Interviewer: The target is Family with sequence similarity 169 member B, from Acanthomorphata. Target sequence: MSVAALSQVQSIAERLIVFLLSQVVERCFQEEALFLLHPRTERLKLLWSEGEAVGFYSVKHKGVLCDDWSGRCYLLPVLDTVLVRRSRRRRGFGLKMLQDFCSSFATEEFVGLSTPLSVSMLAVCRTFLQQHHEHRERLYEVEAPGAWSQRRNIWLNIQLRDSSTGDTEDTRDTEDTRDTEDT
The binder is a 69-residue minibinder, and it is the parent at the outset. Starting sequence: MSKSAAEARKERVKEFKKYIKEDKIELTKKQAKYLKSLVKIFKEYREYKGFDDDDEVLIQLIDAISKIR

Co-folded model of the target and the binder:
């Protein structure tokens, strides 16, 4: 099967590949702090397609420290970094990694993505949640450590944005509400 | 004072160089082929754009990787 395959990073060789991807190959995308360095305790998966490592993602599990200084720990699994090689984008690899993340934590009631979501990641989320209704109520944008007040439902926010901005072409806001609601 | 990203990168490179020197990095054929392609990409960038301003330590790592096997 020529599937783009995700595998857990376990070997020193695989960690070297992740390091090179983030620190050498994709350095022109340093706009995201996610490309700095990964703690050795962070879980990583490499995405392989046609003999190439085309991307990787990292996860902060429940109980993992949010940083080296605050002492706070994640309260839910959080997808922290998603990298797709620039030359390999728009081929569904981001979507595949999001699918794998959500499937890998299917027993968790809630899972998160680290805030803020990039424009690219938001687009991936929109496609994913359009296709996978079962994840709409469990996928959140999360500020560490992810207490309930630090979670924003991604699907709801997408729907709210679409409702408020999707009417830029509204040529006919129904005139009945407009002419009678002189408030 | 927290460790800068450059300092953390330098330490991580030192660790990888040690593993390479100690023959602790075992590569599958797929991994070896891929690492070779990454080394090529880095060297081409360096030669064409001259954009290796602050990462001499990465150059050292790339050279060490070229010697695996």
């Amino acid at each position: 099967m020529s599937v783009a395959a995700l595998s857990q990073v376990q070997s020193i060789a695989e960690r070297l590949i992740v390091f090179l991807l983030s620190q050498v190959v994709e350095r022109c995308f340093q706009e995201e702090a996610l490309f700095l360095l990964h703690p050795r305790t962070e879980r990583l998966k490499l995405l392989w397609s046609e003999g190439e490592a085309v991307g990787f993602y990292s996860v902060k599990h429940k109980g993992v420290l949010c940083d080296d200084w605050s002492g706070r720990c994640y309260l839910l699994p959080v997808l922290d970094t998603v990298l797709v090689r620039r030359s390999r984008r728009r081929r569904g690899f981001g979507l595949k990694m999001l699918q794998d993340f959500c499937s890998s934590f299917a027993t968790e009631e809630f899972v998160g993505l680290s805030t803020p979501l990039s424009v690219s990641m938001l687009a991936v989320c929109r496609t994913f949640l359009q296709q996978h209704h079962e994840h709409r109520e469990r996928l959140y944008e999360v500020e560490a450590p992810g207490a309930w007040s630090q979670r924003r439902n991604i699907w709801l926010n997408i729907q709210l944005r679409d409702s408020s901005t999707g009417d830029t072409e509204d040529t006919r806001d129904t005139e009945d509400t407009r002419d009678t609601e002189d408030t | 004072m927290s460790k800068s990203a450059a300092e953390a990168r330098k330490e991580r490179v030192k660790e990888f160089k040690k593993y390479i020197k100690e023959d602790k990095i075992e590569l599958t054929k797929k991994q070896a082929k891929y690492l070779k392609s990454l080394v090529k990409i880095f060297k081409e960038y360096r030669e064409y754009k001259g954009f290796d301003d602050d990462d001499e330590v990465l150059i050292q790592l790339i050279d060490a990787i070229s010697k695996i096997r």
Both the structures and the binding verdicts here come from computation; none of them has been measured.
I'm worried A8E/R9E/F16E/L35K might wreck binding. Should I be?

Designer: Consider what those residues do first. On the binder's helix 1, A8 packs against the target's L37, R9 lies on F19 and hydrogen-bonds to Q23, and F16 sits among I12, R15, L16 and F19. On helix 2, L35 covers L16 and I17. And yes, binding is predicted to worsen, by a lot. The model finds no reliable placement for the variant, so there are no new contacts to read. A likely reason is that charged side chains now face a largely greasy surface. The parent stays.

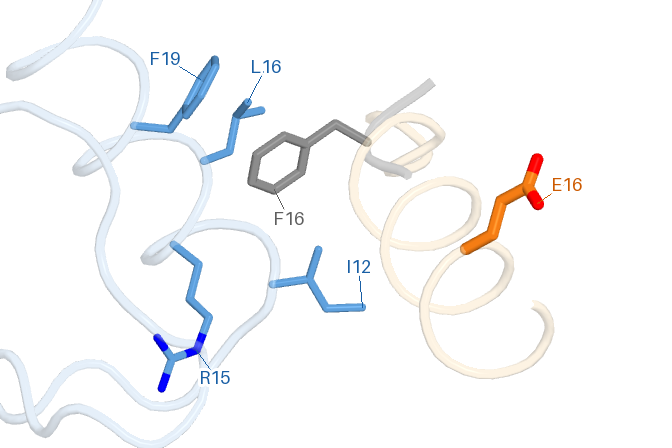
F16E in close-up, with the old side chain in gray, the new one in orange and the target's I12, R15, L16 and F19 in blue, drawn on the parent's pose. Only one of the repeated predictions is pictured each time, with dashes for its possible hydrogen bonds; a bond that most other predictions lack is treated as absent in the text.

Interviewer: How should the R9L/F16R/K30P/Y34L variant be ranked against the parent?

Designer: R9 and F16 have the roles I just described. K30, on helix 2, rests on the target's W48. Y34, one turn further along, packs against I17, W48, E52 and A53, and its side chain hydrogen-bonds to the backbone of A53. The variant is predicted to rank far below the parent, which is kept. Again no dependable pose emerges. F16R probably hurts by putting a positive charge where an aromatic ring met I12, L16 and F19, though four mutations arrive together and none can be blamed alone.

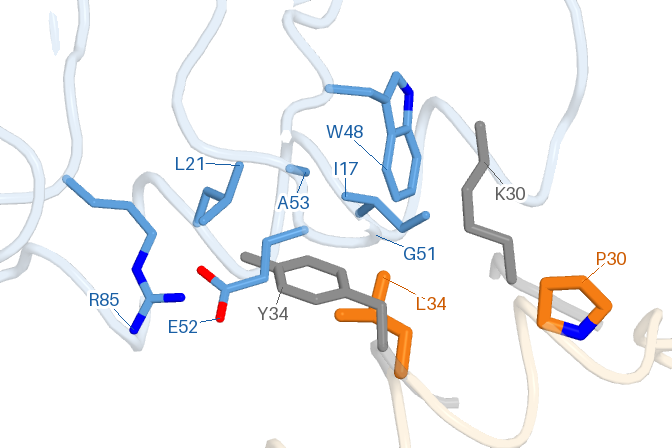
Y34L and K30P in close-up, drawn on the parent's pose, with the target's I17, L21, W48, G51, E52, A53 and R85.

Interviewer: Is the Y19W/K30M/Q31F/L58I variant predicted to bind the target less or more avidly than the parent?

Designer: Y19 on helix 1 touches the target's I12, K30 touches W48, and Q31 on helix 2 touches I17. L58, on helix 3, packs on F19 and V24. The prediction is much less avid binding, so the parent is unchanged. The variant has no trustworthy pose, and the contacts don't explain why: all four replacements are hydrophobic, and L58I even keeps the same number of atoms.

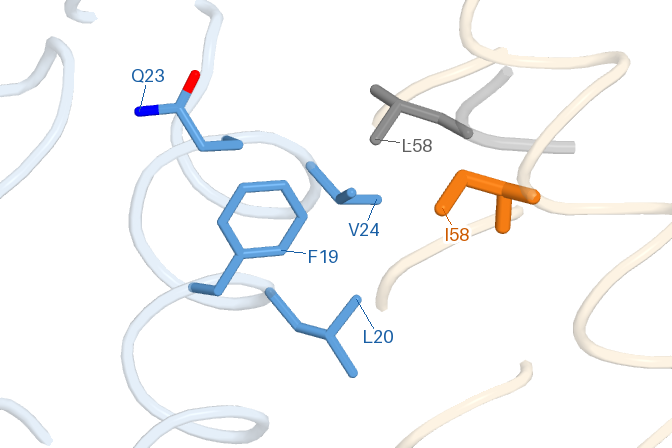
L58I in close-up, drawn on the parent's pose, with the target's F19, L20, Q23 and V24.

Interviewer: Does R9V/V13Y/L27F/I65F raise, lower or preserve predicted binding?

Designer: R9 and V13 both pack on the target's F19 from helix 1, and R9 adds its hydrogen bond to Q23. L27, in the loop after helix 1, only grazes A13. I65, on helix 3, packs on L16 and L20. The variant is predicted to lower binding severely, and the parent stands. No interface can be read from the result. One plausible cause is bulk, since V13Y and I65F both push larger side chains into places that smaller ones filled.

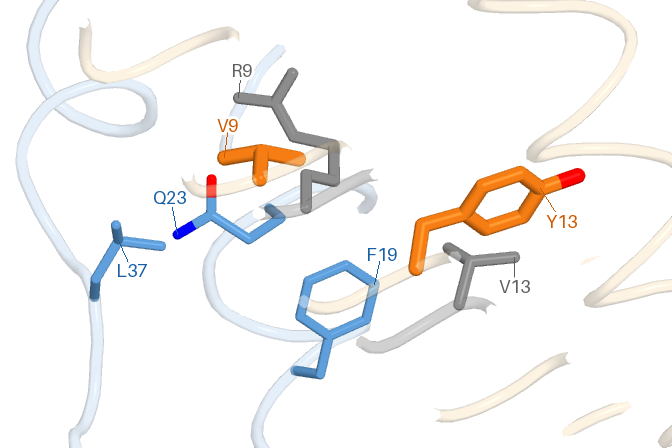
R9V and V13Y in close-up, with the target's F19, Q23 and L37.

Interviewer: Summarise the predicted binding consequence of K30S/L35N/Y45K/F51Q.

Designer: In the parent, K30 covers the target's W48 and L35 covers L16 and I17. Y45, late in helix 2, and F51, in the following loop, have no steady contact with the target. The consequence is reduced predicted binding, a plain loss rather than a collapse, and the parent is retained. This time there is a pose to inspect. S30 no longer reaches W48, N35 touches only L20, and K45 and Q51 still touch nothing. The likeliest reason is the exchange of a greasy leucine for a smaller, polar asparagine.

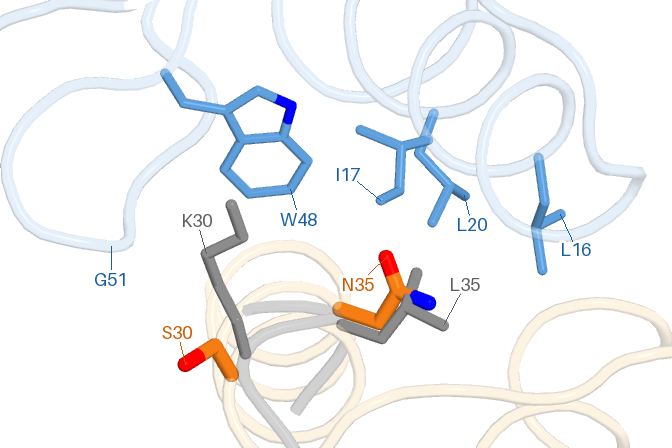
L35N and K30S in close-up, with the target's L16, I17, L20, W48 and G51.

Interviewer: Would K30Y/L38K be a stronger or a weaker candidate?

Designer: K30 is the lysine over the target's W48, and L38, two turns further along helix 2, packs on L20. The variant is a far weaker candidate, by prediction, so the parent carries on. It has no confident arrangement on the target. L38K probably matters, because it sets a charge against the greasy L20, but K30Y came with it and the two can't be separated.

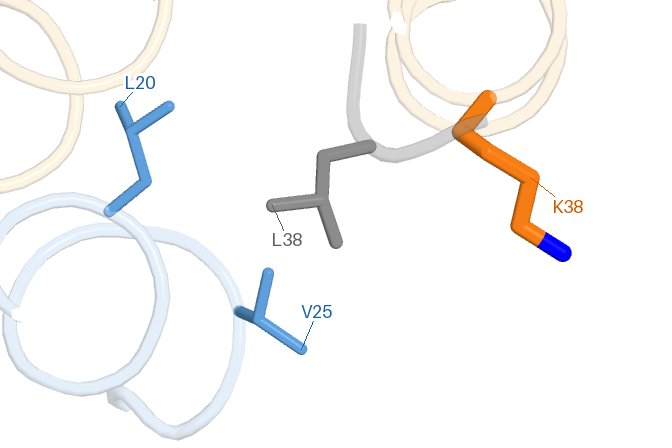
L38K in close-up, drawn on the parent's pose, with the target's L20 and V25.

Interviewer: I'm worried A8S/Q31I/F42Y/L58V might wreck binding. Should I be?

Designer: These four touch different parts of the target: A8 meets L37, Q31 meets I17, F42 on helix 2 meets V24, and L58 meets F19 and V24. Yes, a large loss of binding is predicted, and the parent remains. Each change is modest on paper, yet the model can't place the variant with any certainty. The contacts offer no explanation for so big a drop.

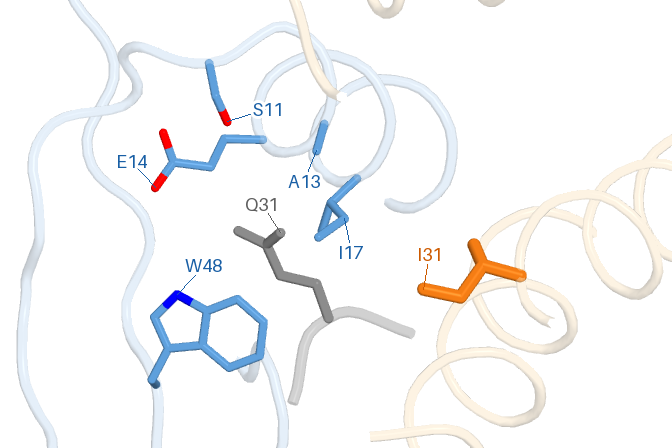
Q31I in close-up, drawn on the parent's pose, with the target's S11, A13, E14, I17 and W48.

Interviewer: Where does R12N/F16W/Y34H/Y45N rank against the parent?

Designer: R12, on helix 1, packs on the target's F19 and hydrogen-bonds to the backbone of H38, though it also sits near the like-charged R40. F16 and Y34 are the two aromatic residues described earlier, and Y45 touches nothing steadily. The variant is predicted to fall far below the parent, which is kept, and its pose is unresolved. Y34H may contribute, as histidine's ring is smaller and more polar than the one that lay against I17 and W48.

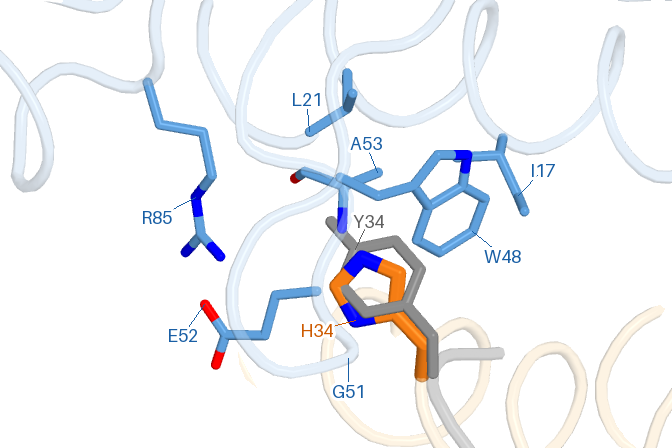
Y34H in close-up, with the target's I17, L21, W48, G51, E52, A53 and R85.

Interviewer: Is R12K/Y45R predicted to bind more or less avidly than the parent?

Designer: It revisits two of those positions: R12, with its contacts to the target's F19 and H38, and the idle Y45. The prediction is more avid binding, a plain improvement, so this variant becomes the parent. K12 still packs on F19 but loses the hydrogen bond to H38, and now lies near the like-charged R15 instead of R40. R45 packs on C28 and F29, which Y45 did not reach. That added contact may explain the gain, but the mutations weren't tested apart.

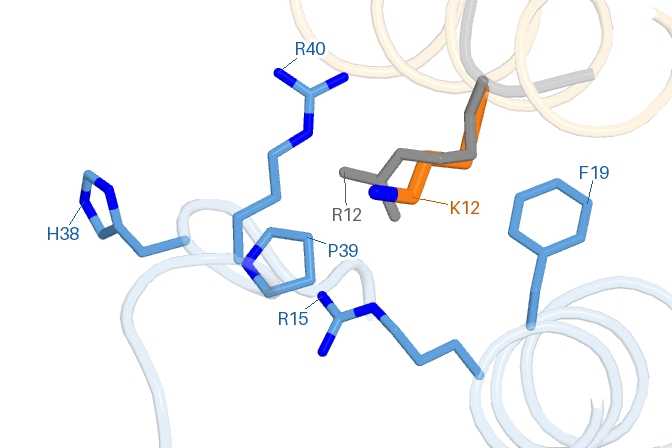
R12K in close-up, with the target's R15, F19, H38, P39 and R40.

Interviewer: Starting from that new parent, does R9Q/R45Y raise, lower or preserve predicted binding?

Designer: In this parent, R9 packs on the target's F19 and F35, hydrogen-bonds to Q23 and lies near the like-charged R27. R45 packs on C28 and F29, and R45Y restores the original tyrosine. Binding is predicted to drop sharply, so the parent holds. Q9 keeps the hydrogen bond to Q23 but loses both phenylalanines, while Y45 touches only C28. Glutamine's shorter side chain probably gives up useful packing.

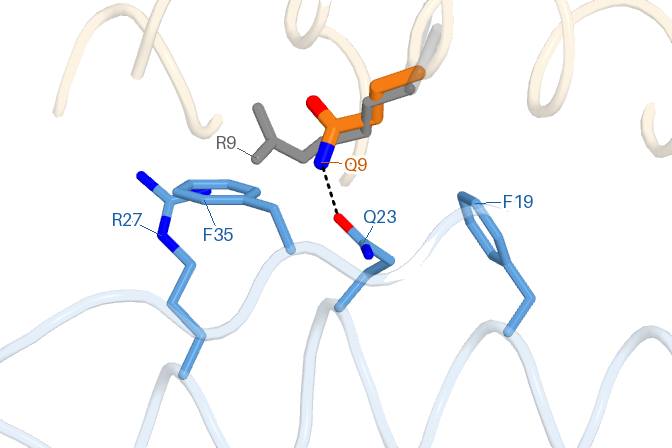
R9Q in close-up, with the target's F19, Q23, R27 and F35.

Interviewer: Summarise the predicted binding consequence of R9F/I25W.

Designer: R9 is the arginine just discussed. I25, in the loop after helix 1, packs on the target's I12 and A13. The consequence is greatly reduced binding, as modelled, and the parent is not replaced. F9 still packs on F19 and F35 and now on Q23 too, and W25 adds L16 to its contacts, but L58 lets go of F19. Phenylalanine's side chain can't hydrogen-bond to Q23 as arginine's did, which may be part of the cost.

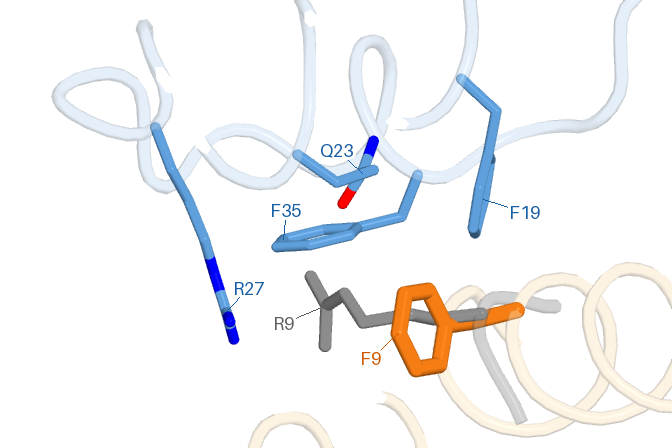
R9F in close-up, with the target's F19, Q23, R27 and F35.

Interviewer: Is K30V/Q31V/R45F/I62D a stronger or a weaker candidate?

Designer: K30 now touches the target's W48 and G51, Q31 touches I17, and R45 touches C28 and F29. I62, on helix 3, just brushes L20. The variant is expected to be much weaker, and the parent stays in place. Its pose can't be trusted, so the new contacts are unknown. I62D is one suspect, since it brings a negative charge close to a greasy leucine.

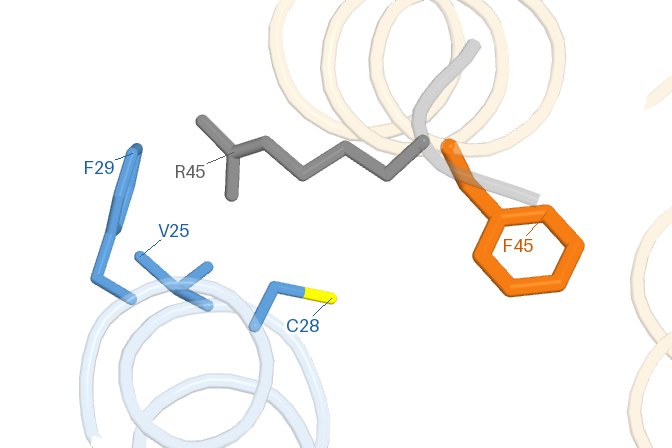
R45F in close-up, drawn on the parent's pose, with the target's V25, C28 and F29.

Interviewer: I'm worried V13F/K49R might wreck binding. Should I be?

Designer: V13 packs on the target's F19, and K49, in the loop after helix 2, has no steady contact. Yes, binding is predicted to worsen, plainly but not drastically, so the parent is kept. F13 still packs on F19, but L58 and L61 on helix 3 both lose their hold on that same residue. R49 comes near the like-charged R27. The larger ring at 13 may be crowding its neighbours away.

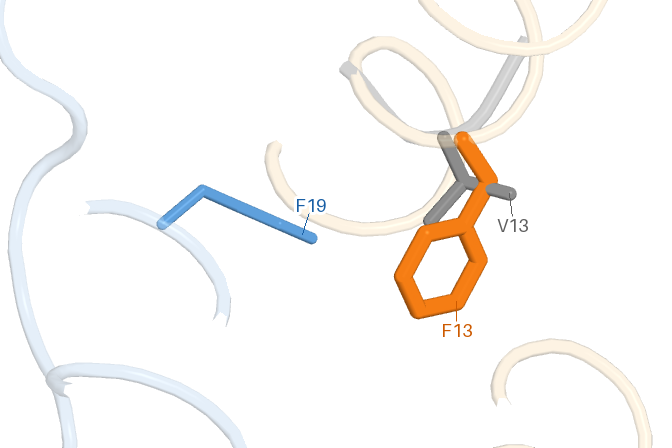
V13F in close-up, with the target's F19.

Interviewer: How does F16H/E26D rank against the parent?

Designer: F16 is the ring among the target's I12, R15, L16 and F19, and E26, in the loop after helix 1, scarcely meets A13. The variant is predicted to rank far below the parent, which remains. No pose is reliable enough to describe. Histidine is smaller and more polar than phenylalanine, which probably suits this greasy site poorly.

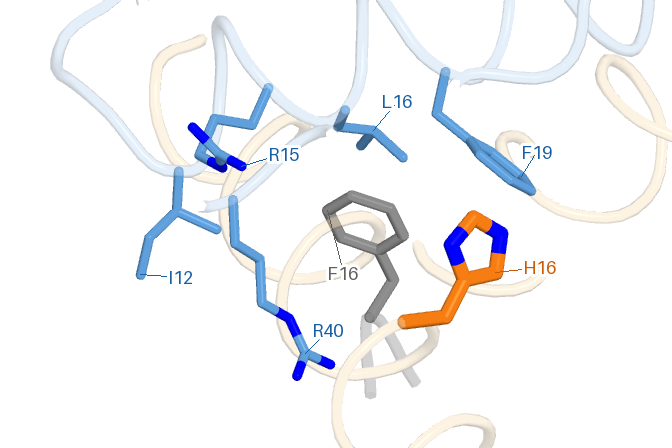
F16H in close-up, drawn on the parent's pose, with the target's I12, R15, L16, F19 and R40.

Interviewer: Is I25W/K49I predicted to bind more or less avidly than the parent?

Designer: I25 packs on the target's I12 and A13, while K49 touches nothing steadily. Much less avidly, the prediction says, and the parent is unchanged. W25 packs on A13 and L16 but leaves I12, and I49 stays idle. L35 gains L16, yet D54 on helix 3 loses its salt bridge to R27. Losing that pairing of opposite charges may hurt, though it hardly seems enough to explain so large a fall.

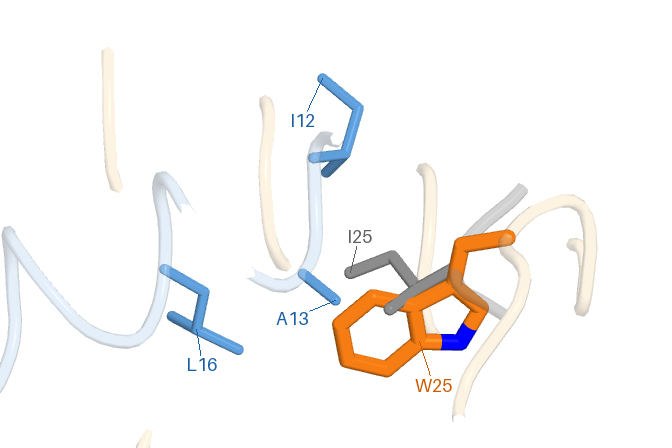
I25W in close-up, with the target's I12, A13 and L16.

Interviewer: Does I41Y/D55W raise, lower or preserve predicted binding?

Designer: I41, on helix 2, barely meets the target's R85. D55, on helix 3, forms a salt bridge with R27. Binding is predicted to be preserved, about level with the parent, so the variant isn't carried forward. Y41 has no steady contact. W55 gives up the salt bridge but packs on V24, R27 and C28, and Q31 gains W48. The new packing may roughly offset the lost charge pairing.

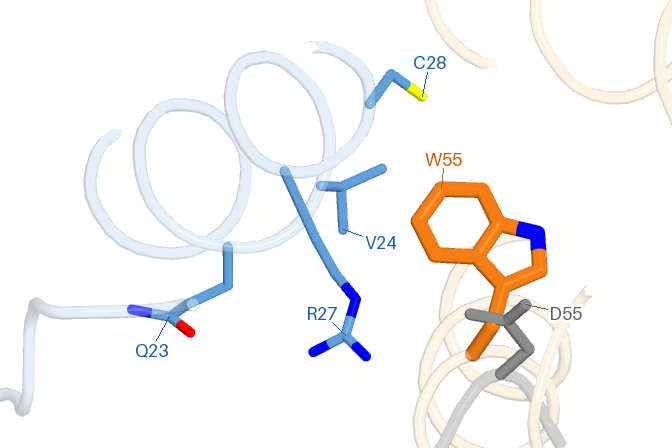
D55W in close-up, with the target's Q23, V24, R27 and C28.

Interviewer: Summarise the predicted binding consequence of F16Y/Y34F/I41W/F42Y.

Designer: F16 and Y34 hold their central places, I41 barely touches the target's R85, and F42 packs on V24. The consequence is enhanced predicted binding, a plain gain, and the variant becomes the parent. Y16 keeps all of F16's packing and hydrogen-bonds to the backbone of R15. F34 keeps all of Y34's packing but loses the hydrogen bond to A53. W41 now packs on V25, Y42 stays on V24, and Q31 gains W48, while L35 releases I17 and L58 releases F19. Tryptophan's larger surface on V25 may help, but no single mutation can claim the credit.

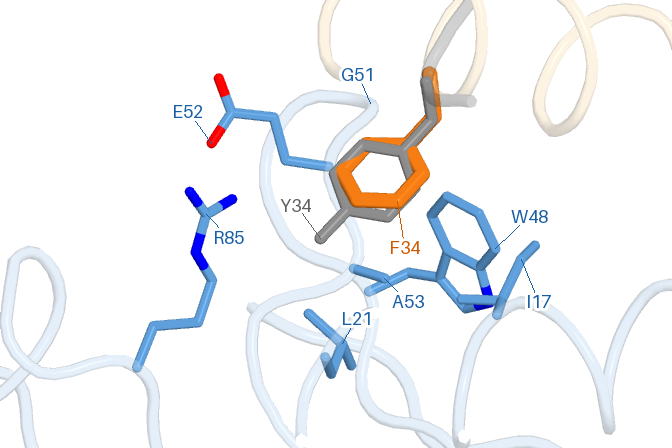
Y34F in close-up, with the target's I17, L21, W48, G51, E52, A53 and R85.

Interviewer: So which design is the overall best?

Designer: That last variant, which carries R12K/F16Y/Y34F/I41W/F42Y/Y45R and is predicted to bind better than the starting design. Final sequence: MSKSAAEARKEKVKEYKKYIKEDKIELTKKQAKFLKSLVKWYKERREYKGFDDDDEVLIQLIDAISKIR

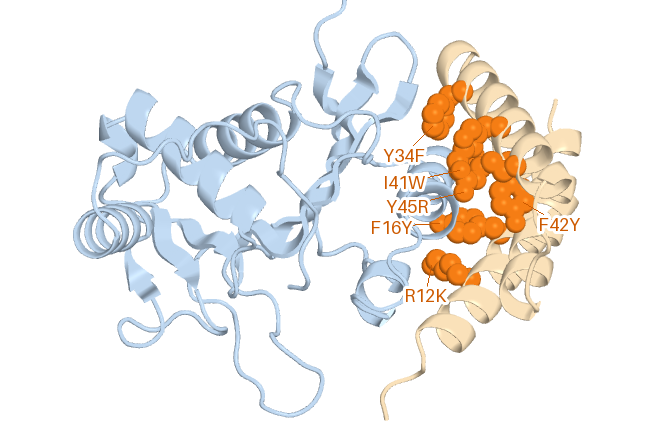
The whole final complex, with the target in pale blue, the binder in pale orange and the side chains that differ from the start as orange spheres.

Interviewer: What does this target want from a binder?

Designer: The predictions favor a greasy, well-fitted face with a few polar contacts at its edge. Position 16 carries much of it and wants a phenylalanine or tyrosine against I12, L16 and F19; the variants with glutamate, arginine, histidine or tryptophan there all fared far worse. Position 34 wants a flat aromatic ring over I17 and W48. Phenylalanine serves there, so the tyrosine's hydrogen bond appears dispensable, while leucine and histidine appeared only in losing sets.

Arginine at 9 is worth keeping, as it combines packing on F19 with a hydrogen bond to Q23, and every set that replaced it lost. Keep valine at 13, because both larger aromatics came with losses, and keep isoleucine at 25, where tryptophan twice did. Leucines at 35, 38 and 58 are the safer choice, and so is lysine at 30 over W48.

Toward V24 and V25, tyrosine at 42 and tryptophan at 41 fit the best design. Arginine at 45 arrived with a gain, though its contact isn't among the steady ones in the final model. Acidic residues at 54 and 55 pair with the target's R27, but 55 seems to tolerate tryptophan.

Above all, avoid putting charge into the greasy centre or forcing bulk into its tight spots. Most of these mutations were tested in groups, so treat the single-position lessons as leads, not proof.